Researcher: The target's only phenylalanine lies in a largely helical site, alongside leucines and a cluster of acidic residues. The target is a carrier domain-containing protein from Actinomycetes, and the binder is a nanobody, numbered sequentially along its chain.

Target: MSDTATIDPVLREQVVETICDLLPRVLKREVAGASESTTLMDDLGMSSTTGLELVLELEDRLEREISVEDLGRDNFETVGTLADYVAGNLLPEDE

Starting nanobody: QVQLVESGGGLVQAGGSLRLSCAASGSLHGILSMGWYRQAPGKQRELVAAIYAFFDIDYADSVKGRFTISRDNAKNTVYLQMNSLKPGDTAVYYCNLELLSRGGSSNYWGQGTQVTVSS

Predicted starting complex, target first:
Amino acid sequence: MSDTATIDPVLREQVVETICDLLPRVLKREVAGASESTTLMDDLGMSSTTGLELVLELEDRLEREISVEDLGRDNFETVGTLADYVAGNLLPEDE
Amino acid sequence: QVQLVESGGGLVQAGGSLRLSCAASGSLHGILSMGWYRQAPGKQRELVAAIYAFFDIDYADSVKGRFTISRDNAKNTVYLQMNSLKPGDTAVYYCNLELLSRGGSSNYWGQGTQVTVSS
């Protein structure tokens, strides 16, 4: 029995796909072949501004608020690490 | 909706140090940056240091190596450690917070705290 991570793998996959879908809009350019292994800063040159824009667009697509209190540089290493953070840090929603 | 409370200013001799604090409260979702600007009499307000949400810190050239910005995310508080102060650092220092939303960004400013460096 696992007592680990609250990350739903179905949700995580949805978040990965949503990030990849949003990257061209947020970066304002074509992004070929993005996957969970794509490095956001190294491959795509993501900045704090575009990173925060991506998070805000994710909130809109997911219709959920994301806690940004612990969001940091390590979370923006790859699409996968960002997706791990997002899937594990959705704020509770009512109604 | 956003309030910024600065503290830590004052009078200090050249070569001395001061530490400024700015605590943010209110509706803070989407902070892009927190930082410090300064304005001396008769001059335009200029950036001193800014710390961005995730990765970047920016300093004015005139303060690099002497000033250090840091942030306590849990308290939404930014600090400016000012070392090796010079008379030219004399100014009112303003805390700034920039929030990013889908419609653009909003800037919020503190009331300012006076820093005076005597020779």

Modeller: All the structures and binding effects here come from computation, not measurement. Each step is compared with the reference, the best design so far.

Researcher: First comes I31L+F54Y. The binder's Ile31 in CDR1 grazes target Leu52, while Phe54 in CDR2 rests against target Ser48, Gly51, Leu52, Leu71 and Phe76. Is this a help, a hindrance or neither?

Modeller: A predicted hindrance, with no reliable pose. A hydroxyl may suit that greasy patch poorly, but the two mutations can't be separated here.

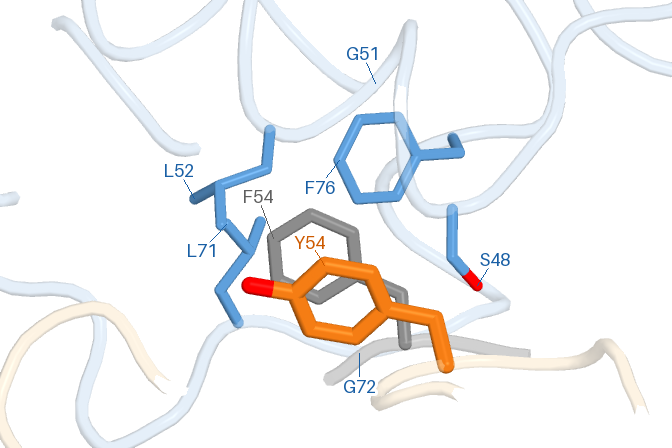
F54Y near target Gly51, Leu52, Leu71 and Phe76, with the old side chain gray, the new one orange and target residues blue. Throughout, dashed lines are the polar contacts of just the one model drawn; a bond that most other predictions lack is treated as absent in the text.

Researcher: The binder's Leu32 in CDR1 lies against target Thr49 and Leu52. Should L32V be avoided?

Modeller: Yes, predicted binding drops, and the pose becomes uncertain. Valine, shorter and branched near the backbone, may not reach those residues.

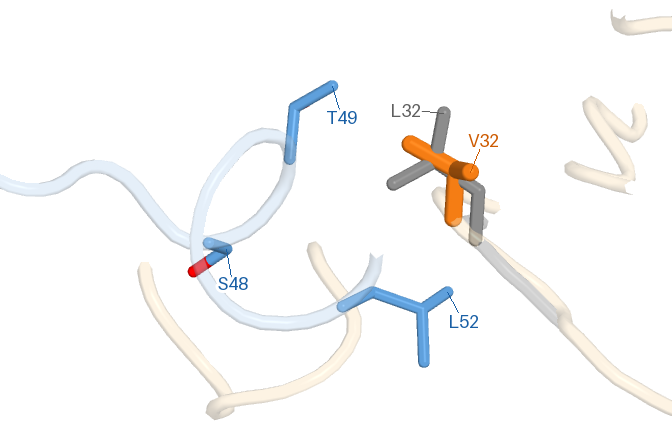
L32V beside target Ser48, Thr49 and Leu52.

Researcher: In CDR2, Tyr52 brushes target Ser48 and Asp56 hydrogen-bonds to it. Any binding penalty from Y52T+D56G?

Modeller: Yes, a large predicted penalty, with no dependable pose. Losing both a ring and a hydrogen-bonding group may leave the loop unsupported.

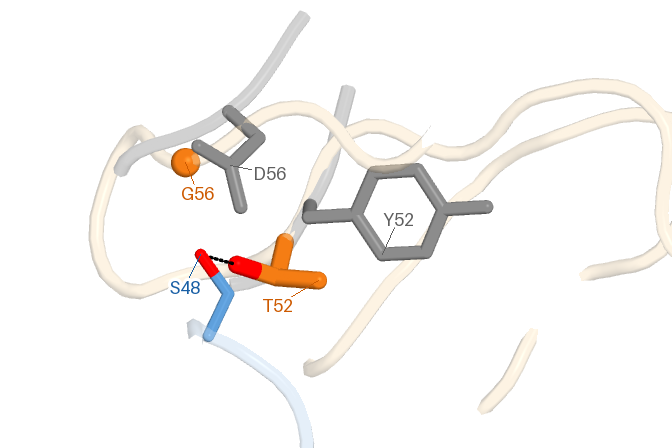
Y52T+D56G around target Ser48.

Researcher: Ala53 in CDR2 just reaches target Leu71, and Leu100 in CDR3 meets target Leu52, Glu53 and Leu56. Is A53I+L100M likely to strengthen binding?

Modeller: Yes, the prediction improves, and this becomes the reference. Ile53 rests on target Val68, while Met100 keeps leucine's partners. The binder's Phe54 and Asp56 gain hydrogen bonds to Ser48, though its His29 loses target Glu59. Fuller hydrophobic packing may explain the gain, through either mutation or both.

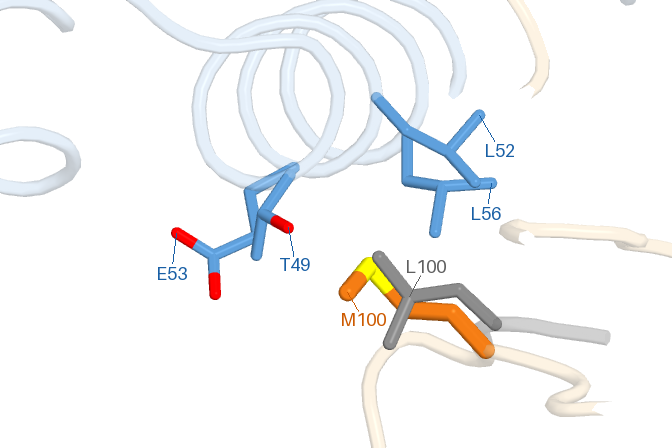
L100M beside target Thr49, Leu52, Glu53 and Leu56.

Researcher: Tyr52 now leans on target Ser48, and Phe54 occupies the patch around target Leu71 and Phe76. Identify the impact of Y52T+F54R.

Modeller: Predicted binding strength falls sharply, and no convincing pose emerges. Burying arginine's charge could be costly, but the threonine may also be responsible.

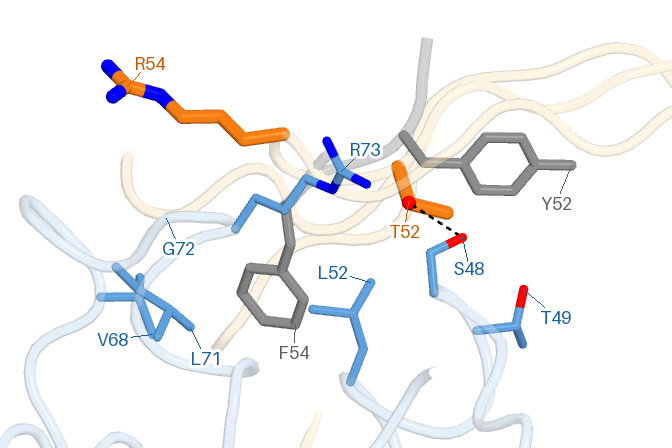
Y52T+F54R near target Ser48, Leu52 and Leu71.

Researcher: What is your verdict on Y52E alone, at that same contact with target Ser48?

Modeller: A major hindrance in the prediction, again without a trustworthy pose. So this position matters in itself. Perhaps its ring braces CDR2, and an extra negative charge may also be unwelcome on an acidic target.

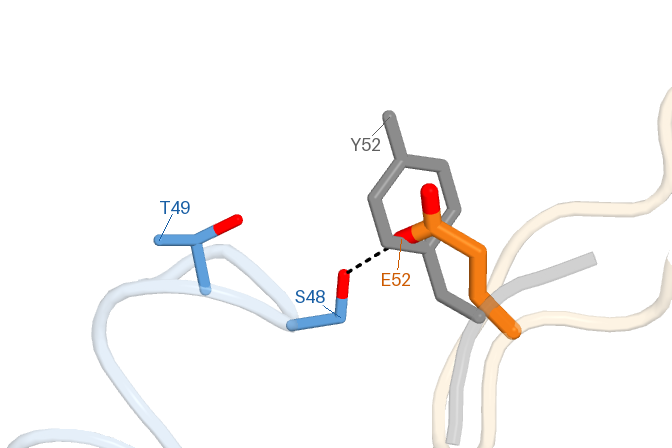
Y52E beside target Ser48 and Thr49.

Researcher: Arg102 in CDR3 touches target Leu56, forms salt bridges with Glu57 and Asp60, and sits near the like-charged Arg25. Should we avoid Y52T+R102Y, which also replaces the ring against Ser48?

Modeller: Yes, predicted binding drops steeply and the pose is unresolved. Every design lacking Tyr52 has fared badly so far, so this says little about tyrosine at 102.

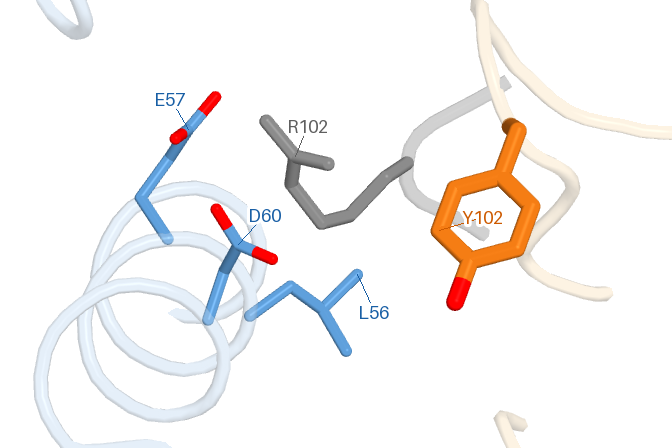
R102Y, with the variant laid onto the earlier design's pose, near target Leu56, Glu57 and Asp60.

Researcher: His29 in CDR1 has no stable target contact, and Arg102 still holds its salt bridges. Any penalty from H29K+R102L?

Modeller: None; it's a predicted bonus, and the new reference. Lys29 skims target Glu65, and Leu102 lies against target Leu56, Glu57 and Asp60. The salt bridges are evidently dispensable here. Nonpolar packing, relief from Arg25's repulsion or the new lysine could each contribute.

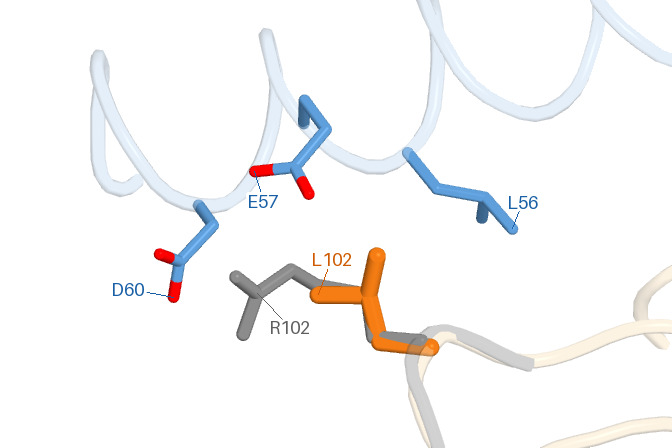
R102L against target Leu56, Glu57 and Asp60.

Researcher: The binder's Asp56 hydrogen-bonds to both side chain and backbone of target Ser48, and Leu102 has the contacts you describe. Is D56N+L102R likely to strengthen binding?

Modeller: No, it probably weakens it greatly, and no pose is credible. Earlier references accommodate Arg102, which casts suspicion on Asn56 without isolating it.

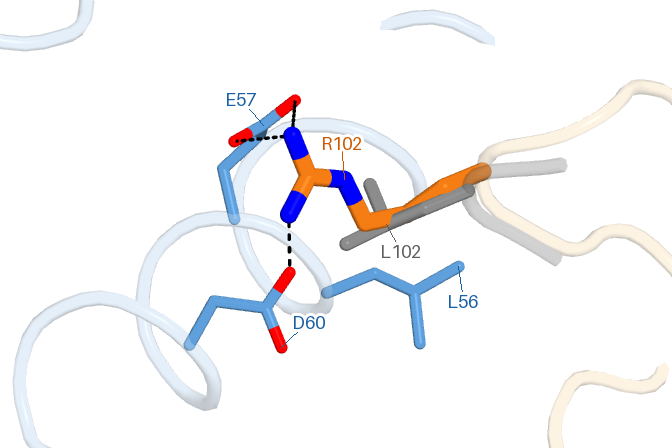
L102R near target Leu56, Glu57 and Asp60.

Researcher: Phe54 contacts target Ser48, Gly51, Leu52, Leu71 and Phe76. What is the impact of F54Y by itself?

Modeller: Computed binding strength decreases greatly. Tyr54 keeps the backbone hydrogen bond to Ser48 and most of the packing, but loses Gly51. The snug, nonpolar hollow over that glycine seems to have little room for a hydroxyl.

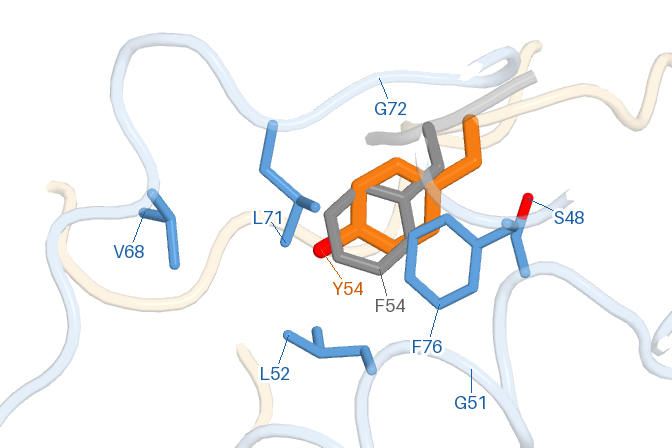
F54Y among target Ser48, Gly51, Leu52, Leu71 and Phe76.

Researcher: Its CDR2 neighbor Phe55 covers target Met41, Ser47, Arg73 and Phe76, with a backbone hydrogen bond to Ser48. Does F55M help, hinder or neither?

Modeller: It's predicted to hinder badly. Met55 makes no lasting contact, and Phe54 loses target Gly51, Leu52 and Leu71. New contacts from the binder's Lys29 and Ile53 don't compensate. The rigid ring probably helps seat the whole loop.

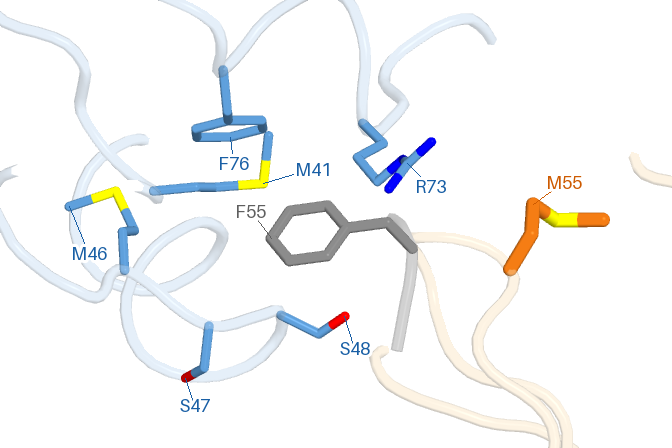
F55M near target Met41, Ser47, Arg73 and Phe76.

Researcher: Back in CDR1, Leu32 still touches target Thr49 and Leu52. Should L32N be avoided?

Modeller: No, it boosts predicted binding and becomes the reference. Asn32 keeps both contacts and adds a hydrogen bond to Thr49. Phe54 also reaches target Val55, though Asp56 loses one bond to Ser48. Asparagine branches where leucine does, so it plausibly keeps the reach valine lacks while pairing with threonine.

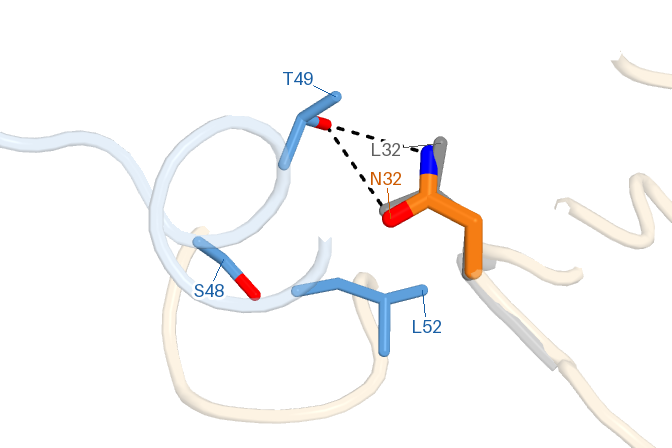
L32N beside target Ser48, Thr49 and Leu52.

Researcher: Asp56 still touches target Ser48 and hydrogen-bonds to its backbone. Does D56H carry a penalty?

Modeller: Yes, a predicted penalty. His56 keeps that bond and also touches target Ser47, so the contacts don't explain it. Aspartate's charge may suit the start of this helix, where backbone amides are exposed.

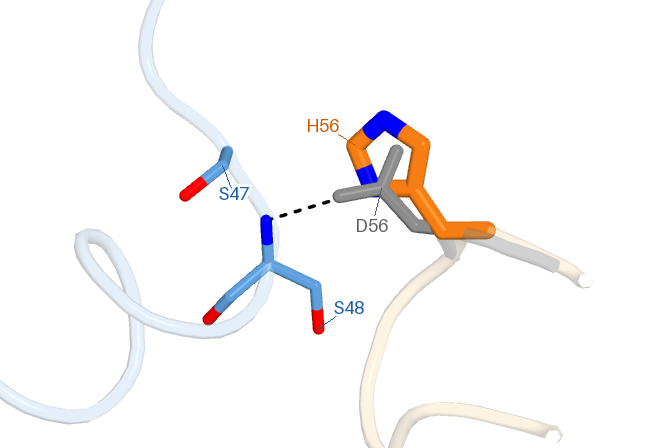
D56H beside target Ser47 and Ser48.

Researcher: Asn32 bonds to target Thr49, and Phe54 fills the hollow lined by target Leu52, Val55, Val68 and Leu71. Is N32L+F54L likely to strengthen binding?

Modeller: No, it probably weakens it a great deal. Leu32 loses Thr49. Leu54 gains a backbone bond with target Arg73 but gives up Leu52, Val55 and Val68, and CDR2's hydrogen bonds to Ser48 disappear. Leucine may underfill the hollow, though undoing L32N presumably costs something too.

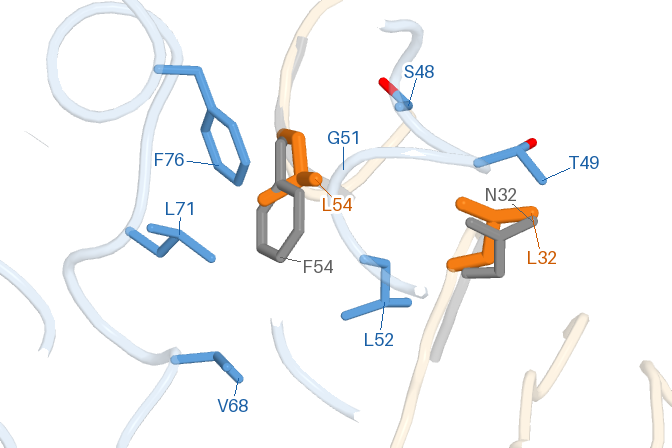
N32L+F54L near target Thr49, Leu52, Val68 and Leu71.

Researcher: Met100 spans target Thr49, Leu52, Glu53 and Leu56, and Asn32 has its bond to Thr49. Identify the effect of N32L+M100L.

Modeller: Predicted binding strength decreases. Leu32 keeps its packing without the bond, and Leu100 reaches only Leu52 and Leu56. Methionine may follow the helix better, but reversing L32N could account for the loss alone.

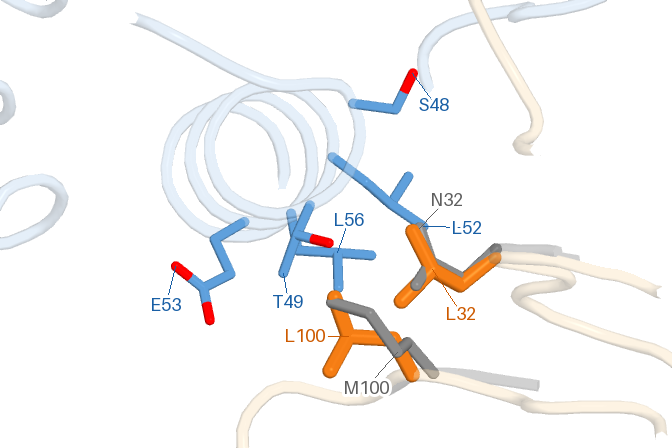
N32L+M100L along target Thr49, Leu52, Glu53 and Leu56.

Researcher: Gly30 in CDR1 and Ser101 in CDR3 make glancing contact with target Leu52 and Leu56, respectively. Your verdict on G30L+S101Y?

Modeller: A large predicted hindrance. Leu30 meets target Leu52, Leu56 and Val68, while Tyr101 adds little. Meanwhile the binder's Phe54 loses Val55 and Val68, and Phe55 loses Met41. The added bulk may crowd those rings out of position.

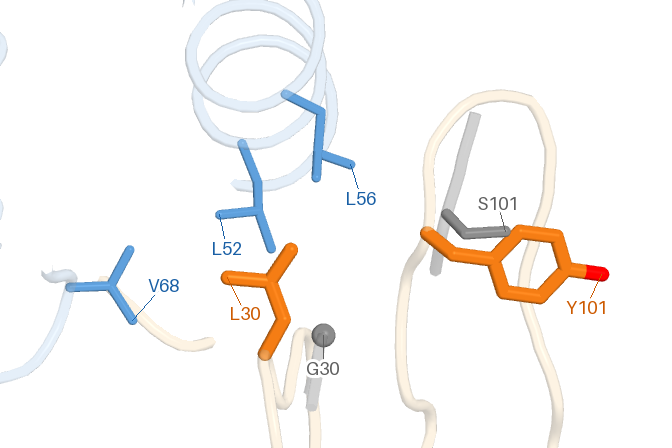
G30L+S101Y near target Leu52, Leu56 and Val68.

Researcher: Should S101G be avoided, where the serine only brushes target Leu56?

Modeller: Not necessarily; it's about neutral in the prediction, so the reference stays. Glycine makes the same faint contact, suggesting the hydroxyl contributes little.

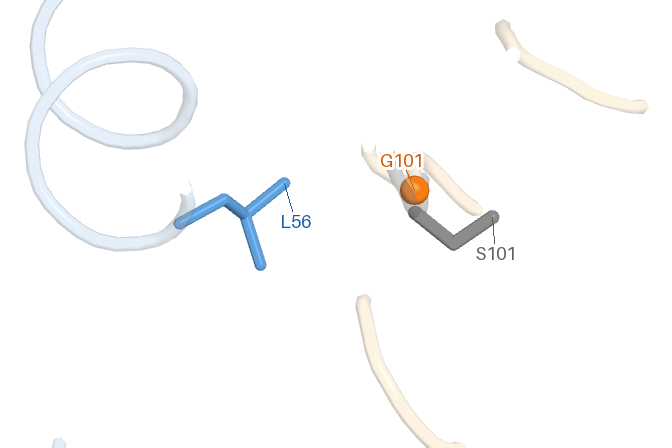
S101G beside target Leu56.

Researcher: Tyr52 still rests on target Ser48. Any penalty from Y52S?

Modeller: Yes, a heavy predicted one. Ser52 hydrogen-bonds to Ser48, but Phe54 loses its own bond there and its contact with target Gly51, while Asn32 shifts from Thr49 toward Ser48. As with threonine and glutamate, the missing ring seems to be the problem.

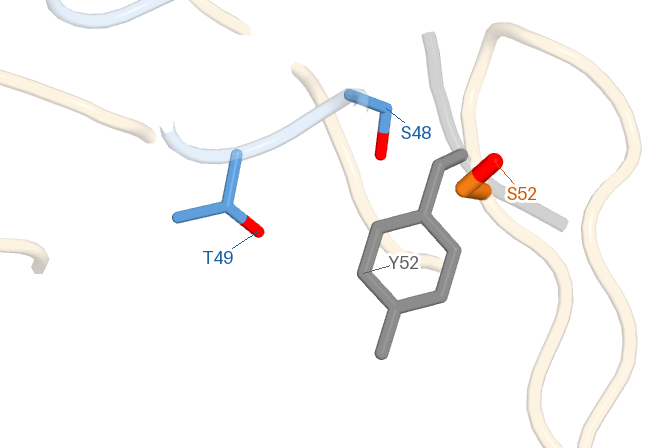
Y52S beside target Ser48 and Thr49.

Researcher: Which design comes out best overall?

Modeller: The one carrying H29K+L32N+A53I+L100M+R102L. Its predicted binding is far better than the start's, with a confidently modelled interface.

Final nanobody: QVQLVESGGGLVQAGGSLRLSCAASGSLKGINSMGWYRQAPGKQRELVAAIYIFFDIDYADSVKGRFTISRDNAKNTVYLQMNSLKPGDTAVYYCNLELMSLGGSSNYWGQGTQVTVSS

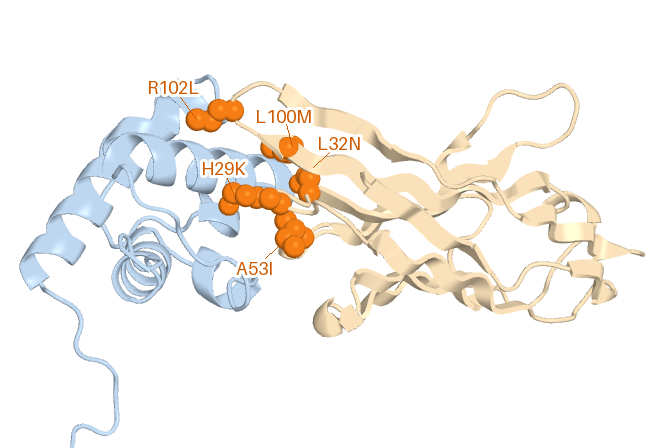
The final complex, with the target pale blue, the binder pale orange and side chains that differ from the start as orange spheres.

Researcher: So what does this target want from a binder?

Modeller: The predictions favor an aromatic CDR2. Phe54 fills the hollow formed by target Gly51, Leu52, Val55, Val68, Leu71 and Phe76, and Phe55 covers target Met41, Ser47, Arg73 and Phe76. Both use their backbones to hydrogen-bond to target Ser48, which the binder's Tyr52 and Asp56 also hold.

Around that core, they favor a small amide at binder position 32 to pair with target Thr49. Nonpolar Met100 and Leu102 suit the helix from target Leu52 to Asp60, although they, like Lys29 and Ile53, arrive only in paired mutations.

They disfavor removing the ring at binder position 52 or 55, adding a hydroxyl at 54, placing valine at 32 or histidine at 56, and enlarging 30 and 101 together. An extra contact seems to be worth little if it unseats the two phenylalanines.